# Nanobody replacements at the surface of a Campylobacter DUF2018 protein

The target is a DUF2018 family protein from Campylobacter, or possibly one domain of it. The site is mostly helical and mixes hydrophobic side chains with charged and polar ones. The binder is a 119-residue nanobody, numbered sequentially rather than by an antibody scheme.

Target sequence: MDLLDEMLNHSPKEKFLQMLKHANSGAVERVMENFIKEHIALNELLESKGVDEEEIELYKMEKDYLLEERMNDYFIELTAKILGHGE

Starting nanobody: QVQLVESGGGLVQPGGSLRLSCAASGSLSSMYAIGWYRQAPGEQRESVASMIVFGIISYADSVKGRFTISRDNAKNTVALQMNSLKPEDTAVYYCHADVPRRGRFVDYWGQGTQVTVSS

Co-folded model of the target and the binder:
């Protein structure tokens, strides 16, 4: 397997990082801002229901395999969103 | 759902040229990669030329210098100009797109177009 065949067979994370090097900066900004706002909103809602950062950290430790598996879904989703916003 | 339709295949003599075209139903800019693969009888399908993330162009070593991939955003097509054709270039040529969708990168394939290089 040669150099750029390797690029075609990259993992979702590797494809996302490669795309970022060439992506439209406005699209990246808009998508990342939305992702960050969702993160903030989720944490504030969880806090209002009595789930604090310590409980979240414990969940991350207990479910590490699940989170690692799910990371690919997010890399793919972010890649799709940034490429679809390429104006 | 992305649809890819190839055209331009045929019979040509060694040293000749052909131009393949692939029409895509989805925007080329939404694809991680789009390009050309080929498969000769009894062989594995192999990458020939690809455009990755808007501008990275890659060619198989066996076609470098002879083949040129290009795109026309207005027509939403990708072309493969094949010059100095050799008998070993004989194969079915497939347009391929690698597209991020929910849950996975999806491979889309055209139906293929036959290229035969024969004296």
């Amino acid at each position: 397997m040669d150099l750029l065949d390797e690029m075609l067979n990259h993992s979702p994370k590797e494809k996302f990082l490669q795309m970022l090097k060439h992506a439209n900066s406005g699209a990246v900004e808009r998508v990342m801002e939305n992702f960050i706002k969702e993160h903030i909103a989720l944490n504030e809602l969880l806090e209002s229901k009595g789930v604090d950062e310590e409980e979240i950290e414990l969940y991350k430790m207990e479910k590490d395999y699940l989170l690692e598996e799910r990371m690919n879904d997010y890399f793919i989703e972010l890649t799709a969103k940034i490429l679809g916003h390429g104006e | 759902q992305v649809q890819l339709v190839e055209s331009g295949g045929g019979l040509v003599q060694p040293g000749g040229s052909l131009r393949l075209s692939c029409a895509a139903s989805g925007s080329l800019s939404s694809m991680y990669a789009i390009g050309w693969y080929r498969q000769a009888p009894g062989e594995q399908r192999e990458s020939v030329a690809s455009m990755i993330v808007f501008g990275i162009i890659s060619y198989a070593d066996s076609v470098k210098g002879r083949f040129t991939i290009s795109r026309d955003n207005a027509k939403n097509t990708v072309a493969l100009q094949m010059n100095s054709l050799k008998p070993e270039d004989t194969a079915v040529y497939y347009c391929h797109a690698d597209v991020p969708r929910r849950g996975r990168f999806v491979d889309y394939w055209g139906q293929g177009t036959q290229v035969t290089v024969s004296s």

All structures and outcomes are computed predictions, unconfirmed by experiment.

Initially, the nanobody's CDR1 places Tyr32 against target Lys15, while CDR2 covers target Leu4, Met7, Leu8, Gln18, Met19 and His22. CDR3 reaches target Pro12, Lys15, Ile76, Thr79, Ala80 and Leu83, with its Asp98 forming a salt bridge to that lysine. Each variant is built on and compared with the best design so far, the incumbent. Replacements are always in the nanobody.

## Variant 1

Val53 to Ile in CDR2, with Pro100 to Arg and Arg102 to Tyr in CDR3, ranks worse. No reliable binding mode emerges. Pro100 normally rests on target Thr79, Ala80 and Leu83, a largely nonpolar patch that may not suit a long, charged arginine.

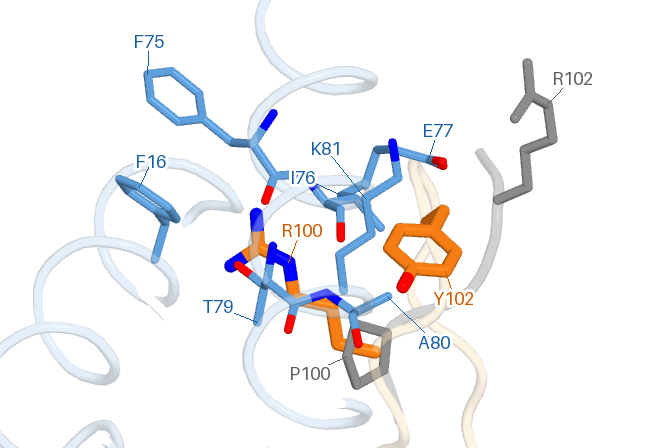
Arg102 to Tyr and Pro100 to Arg, superimposed on the earlier pose near target Ile76, Glu77, Thr79 and Ala80, with old side chains gray, new ones orange and target residues blue. Here and below, any dashes link polar atoms that lie close in one sampled model; some don't hold up in repeat predictions, and the text doesn't count them.

## Variant 2

Ile56 to Gln, in CDR2, is predicted to be harmful. Isoleucine lies against target Met7 and Gln18, whereas the glutamine variant cannot be placed with confidence. A polar amide probably covers the methionine less well.

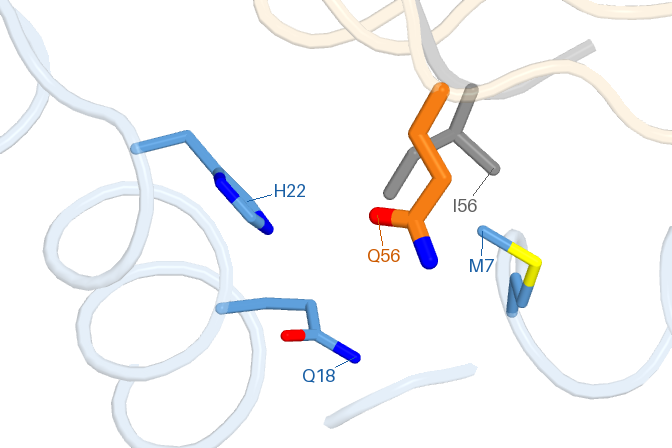
Ile56 to Gln beside target Met7, Gln18 and His22.

## Variant 3

With Ser29 to Met and Tyr32 to Ser in CDR1, and Phe105 to Leu in CDR3, the modelled interface deteriorates. Ser29 only grazes target Leu83, but both aromatic rings lie against target Lys15, and Phe105 also meets target Pro12, Ile76 and Thr79. Losing that coverage may explain the uncertain pose.

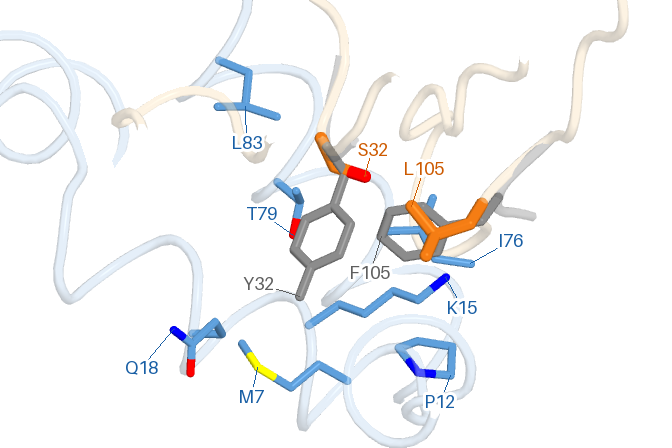
Phe105 to Leu and Tyr32 to Ser, superimposed on the earlier pose near target Pro12, Lys15 and Ile76.

## Variant 4

Tyr32 to Leu, Ile52 to Thr and Phe105 to Met together are inferior by the score. The binding mode is unresolved. Both rings are gone, suggesting that hydrophobicity alone may not suffice, although threonine also offers less nonpolar surface where CDR2's Ile52 meets target Met7 and Leu8.

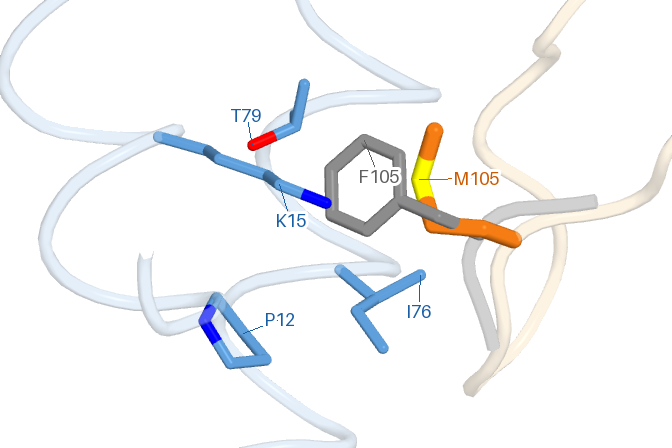
Phe105 to Met among target Pro12, Lys15, Ile76 and Thr79.

## Variant 5

Combining Tyr32 to Val with Phe54 to Ile and Ser58 to Val, both in CDR2, ranks worse. No dependable pose results. Valine may be too short to reach target Lys15 from position 32, but the changes near target His22 (position 54) and Leu4 (position 58) could also contribute.

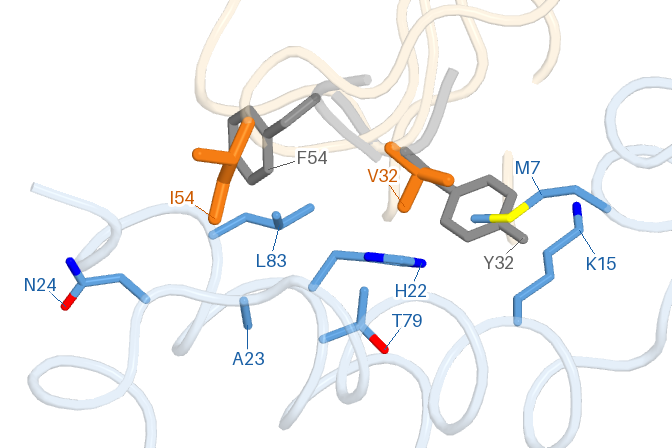
Tyr32 to Val and Phe54 to Ile, with target Lys15, His22 and Thr79.

## Variant 6

Arg102 to Gly improves the modelled interface and enters the incumbent. Neither residue touches the target consistently, though nanobody Phe54 now settles against target His22. Glycine may let CDR3 bend more favorably, but the contacts do not establish this.

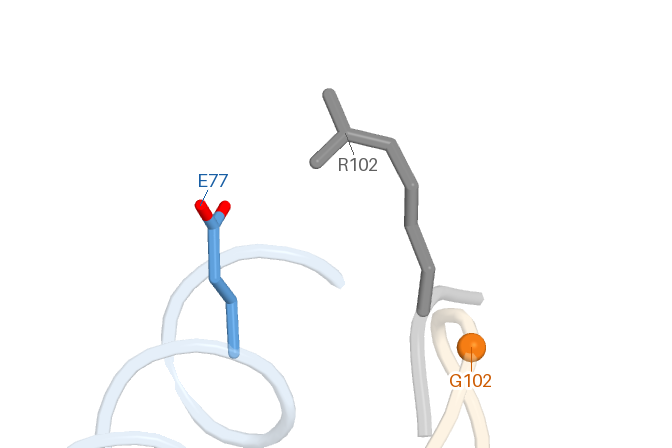
Arg102 to Gly near target Glu77.

## Variant 7

Ser58 to Asp is predicted to be harmful. Both side chains lie against target Leu4, where a carboxylate may be costly to bury. Nanobody Ile52 also loses target Leu8. A new contact from nanobody Ser50 to target Leu4, and the separation of framework Asp61 from the like-charged target Asp2, evidently do not compensate.

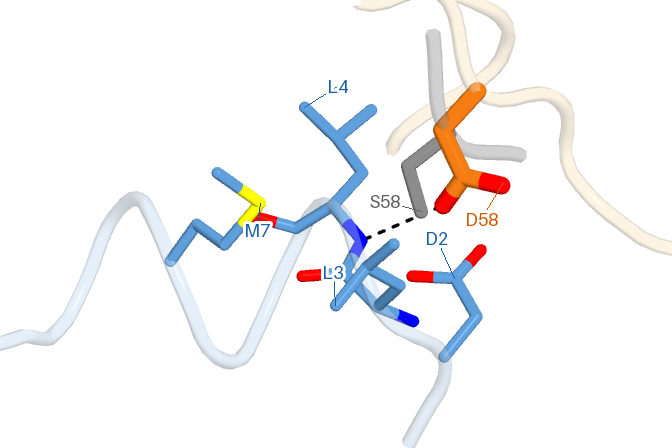
Ser58 to Asp beside target Asp2, Leu3, Leu4 and Met7.

## Variant 8

Under Tyr32 to Gln, Arg104 to Leu and Phe105 to Gln, the modelled interface deteriorates sharply. The nanobody has no credible placement. Because CDR3's Arg104 only brushes target Ile76, the likelier cause is the exchange of both rings at target Lys15 for polar amides.

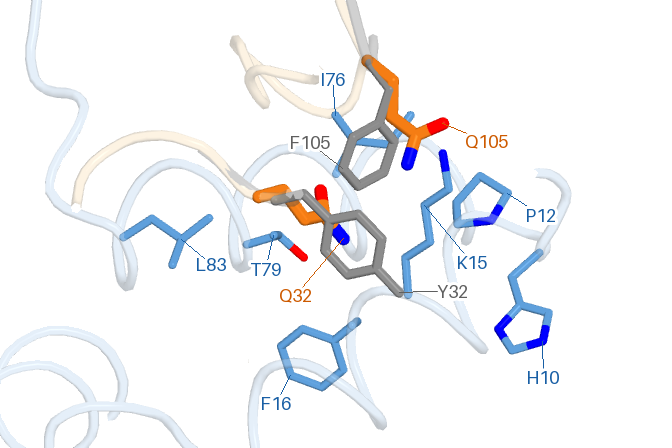
Phe105 to Gln and Tyr32 to Gln, superimposed on the earlier pose near target Pro12, Lys15 and Ile76.

## Variant 9

Ala33 to Val, Val53 to Leu and Gly103 to Ala, one in each CDR, rank far better and are all retained. Val33 meets target Leu4 and Leu8, where alanine only skimmed Leu8. Leu53 spans target Gln18, Met19 and His22, where the incumbent's valine held only Met19. Ala103 rests against target Asp73 and Glu77. Nanobody Ile52 shifts from target Leu8 to Leu4, which Ser50 also reaches. Small nonpolar additions appear to fill gaps, though none can be credited individually.

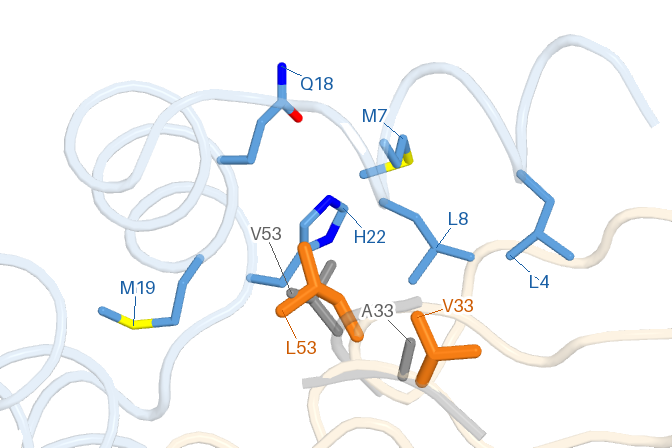
Val53 to Leu and Ala33 to Val, with target Leu4, Leu8, Gln18, Met19 and His22.

## Variant 10

Leu53 to Phe, Ile56 to Arg and Arg104 to Pro are jointly inferior by the score. Arg56 adds a hydrogen bond to target His22, but Phe53 gives up target Gln18. Nanobody Ala103 loses both its contacts, and a backbone hydrogen bond that the incumbent now makes from Gly102 to target Glu77 disappears. Proline may distort CDR3, outweighing new CDR1 contacts.

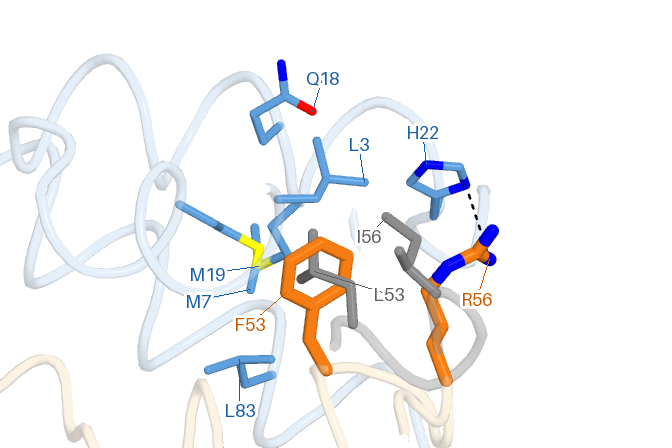
Leu53 to Phe and Ile56 to Arg near target Met7, Gln18, Met19 and His22.

## Variant 11

The combination of Leu53 to Thr, Pro100 to Met and Ala103 to Val ranks far worse. Its pose is indeterminate. Threonine may fall short of target Met19 and its neighbors, while the larger CDR3 side chains could crowd the target helix between Asp73 and Leu83.

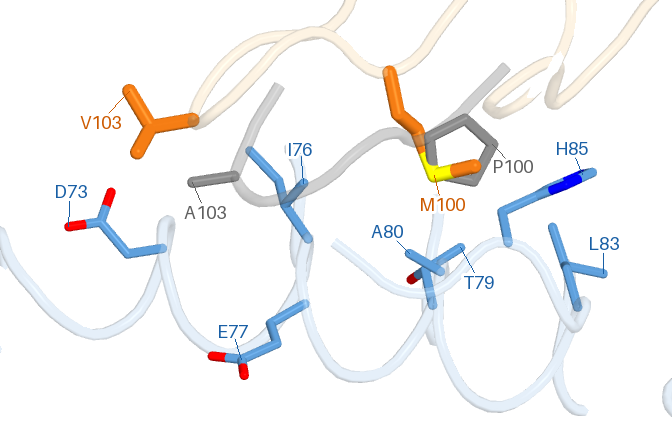
Pro100 to Met and Ala103 to Val along target Asp73, Glu77, Ala80 and Leu83.

## Variant 12

Ser58 to Asp, on the current incumbent, is predicted to be harmless but no better, and is not kept. Serine now only skirts target Met1, Leu3 and Leu4, and aspartate leans on Met1. Unlike in variant 7, it does not lie against Leu4, which may explain the tolerance.

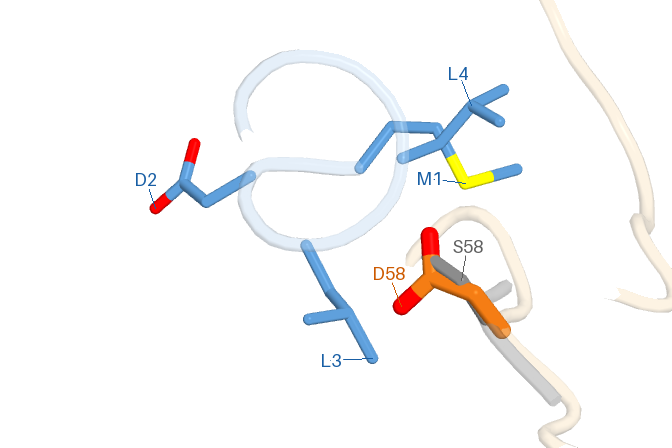
Ser58 to Asp beside target Met1, Asp2, Leu3 and Leu4.

## Variant 13

Ile52 to Ser is predicted to be severely harmful. Serine keeps target Met7 but loses Leu4, and neighboring nanobody Leu53 leaves target Gln18 and Met19 for Leu83. This isolated replacement suggests that isoleucine's hydrophobic bulk holds CDR2 in position.

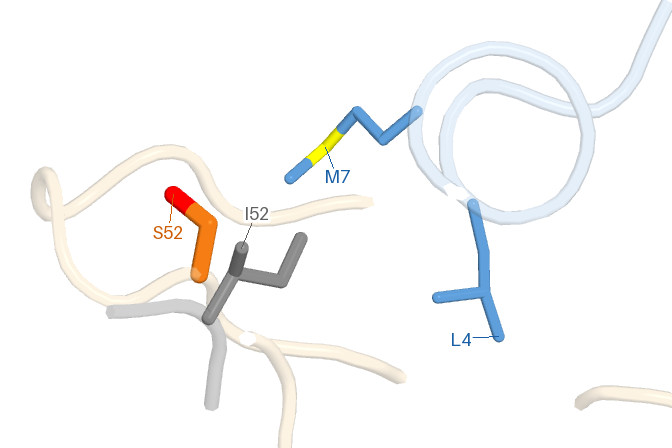
Ile52 to Ser at target Leu4 and Met7.

## Variant 14

Tyr32 to Glu, Gly102 to Tyr and Phe105 to Trp yield a variant far inferior by the score. No convincing pose remains, although glutamate could in principle pair with target Lys15. Tyrosine may disturb the backbone bond to target Glu77, and tryptophan may be too large beside target Lys15 and Ile76.

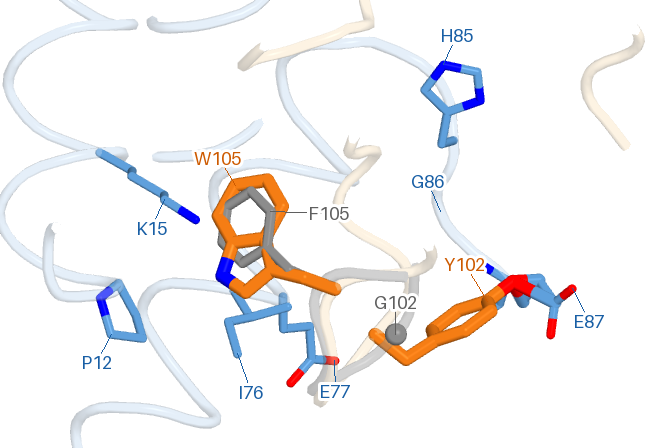
Gly102 to Tyr and Phe105 to Trp near target Lys15, Ile76 and Glu77.

## Variant 15

With Phe54 to Gly, Gly55 to Asp and Ser58 to Asp, the modelled interface improves, and all three CDR2 replacements are carried forward. Asp55 gains a hydrogen bond to target His22, while position 54 has no stable contact before or after. That bond may contribute, though it is not tested alone. The gain comes despite Asp58 approaching the like-charged target Asp2, nanobody Val33 losing target Leu8, and nanobody Asp98 losing its salt bridge.

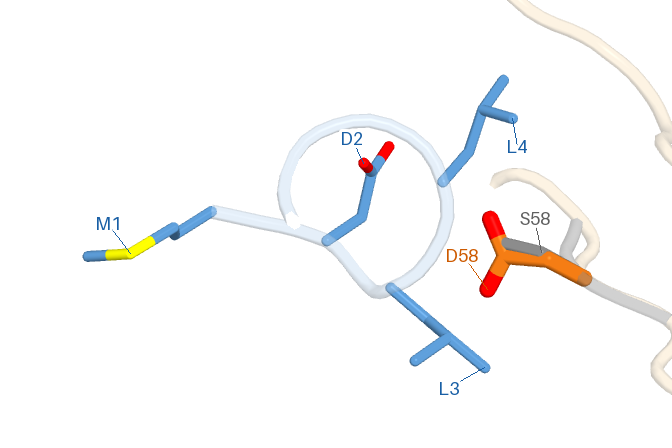
Ser58 to Asp near target Met1, Asp2, Leu3 and Leu4.

## Variant 16

Ser27 to Leu in CDR1, Asp55 to Trp and Arg104 to Ser rank worse. Trp55 still hydrogen-bonds to target His22 and also lies against it, and both contacts lost in variant 15 return. Position 27 loses only a glancing touch on target Glu87, and position 104 still brushes target Ile76. The contacts do not explain the decline.

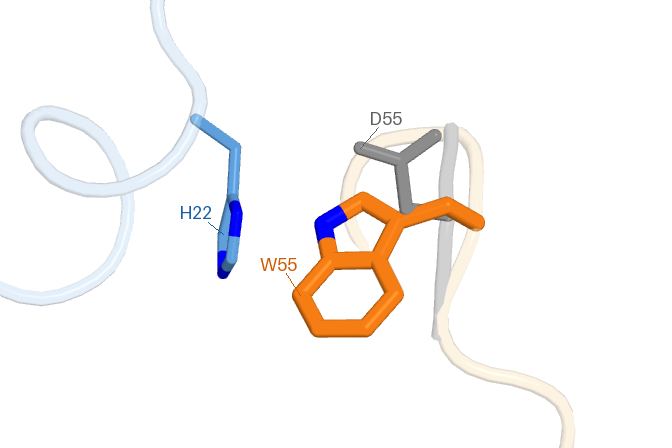
Asp55 to Trp at target His22.

## Variant 17

Asp55 to Glu leaves the ranking essentially unchanged, so aspartate stays. Glutamate preserves the hydrogen bond to target His22 and adds some packing. Either carboxylate seems able to reach the imidazole.

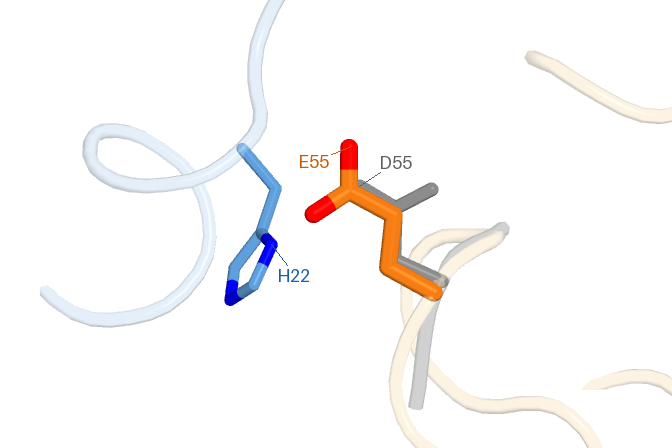
Asp55 to Glu at target His22.

## Variant 18

Pro100 to Met makes the modelled interface deteriorate steeply. Proline's seat on target Thr79, Ala80 and Leu83 gives way to an unresolved pose. Its compact ring probably both fits the helix surface and constrains CDR3, consistent with variants 1 and 11.

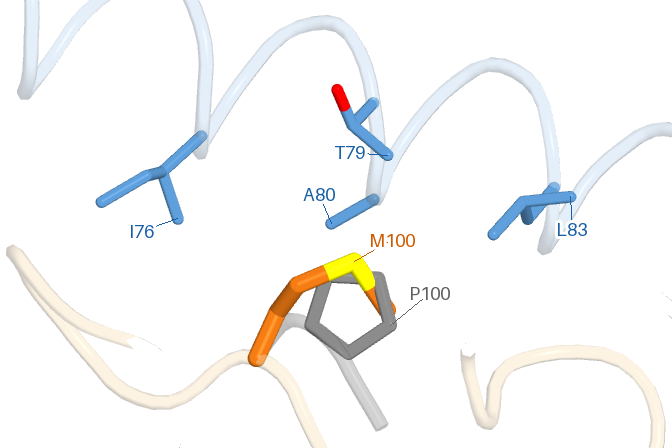
Pro100 to Met near target Ile76, Thr79, Ala80 and Leu83.

## Best design

Variant 15 is the overall best, with a confidently predicted interface that ranks far better than the start. It carries Ala33 to Val, Val53 to Leu, Phe54 to Gly, Gly55 to Asp, Ser58 to Asp, Arg102 to Gly and Gly103 to Ala.

Its sequence: QVQLVESGGGLVQPGGSLRLSCAASGSLSSMYVIGWYRQAPGEQRESVASMILGDIIDYADSVKGRFTISRDNAKNTVALQMNSLKPEDTAVYYCHADVPRGARFVDYWGQGTQVTVSS

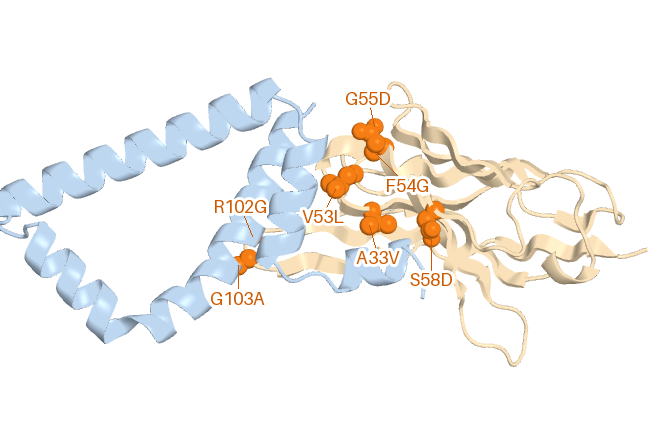
The whole final complex, with the target pale blue, the nanobody pale orange and side chains that differ from the start as orange spheres.

## What the target wants

The predictions favor aliphatic nanobody side chains over target Leu4, Met7 and Met19: Val33, Ile52, Leu53 and Ile56. Across the site they favor Pro100 on target Thr79, Ala80 and Leu83, followed by small residues, Gly102 and Ala103, that let CDR3 lie close to target Glu77. Single replacements support Ile52, Ile56, Pro100 and Gly102 most directly.

Nanobody Tyr32 and Phe105 appear worth keeping against target Lys15, whose backbone Tyr32 also hydrogen-bonds to in the best design, although both are only ever replaced in combinations. Aspartate or glutamate at nanobody position 55 suits target His22, and the salt bridge from nanobody Asp98 seems dispensable.

The predictions disfavor polar replacements at nanobody positions 52 and 56, long side chains in place of Pro100, added bulk at 102 and 103, and a charge at 58 when it presses against target Leu4.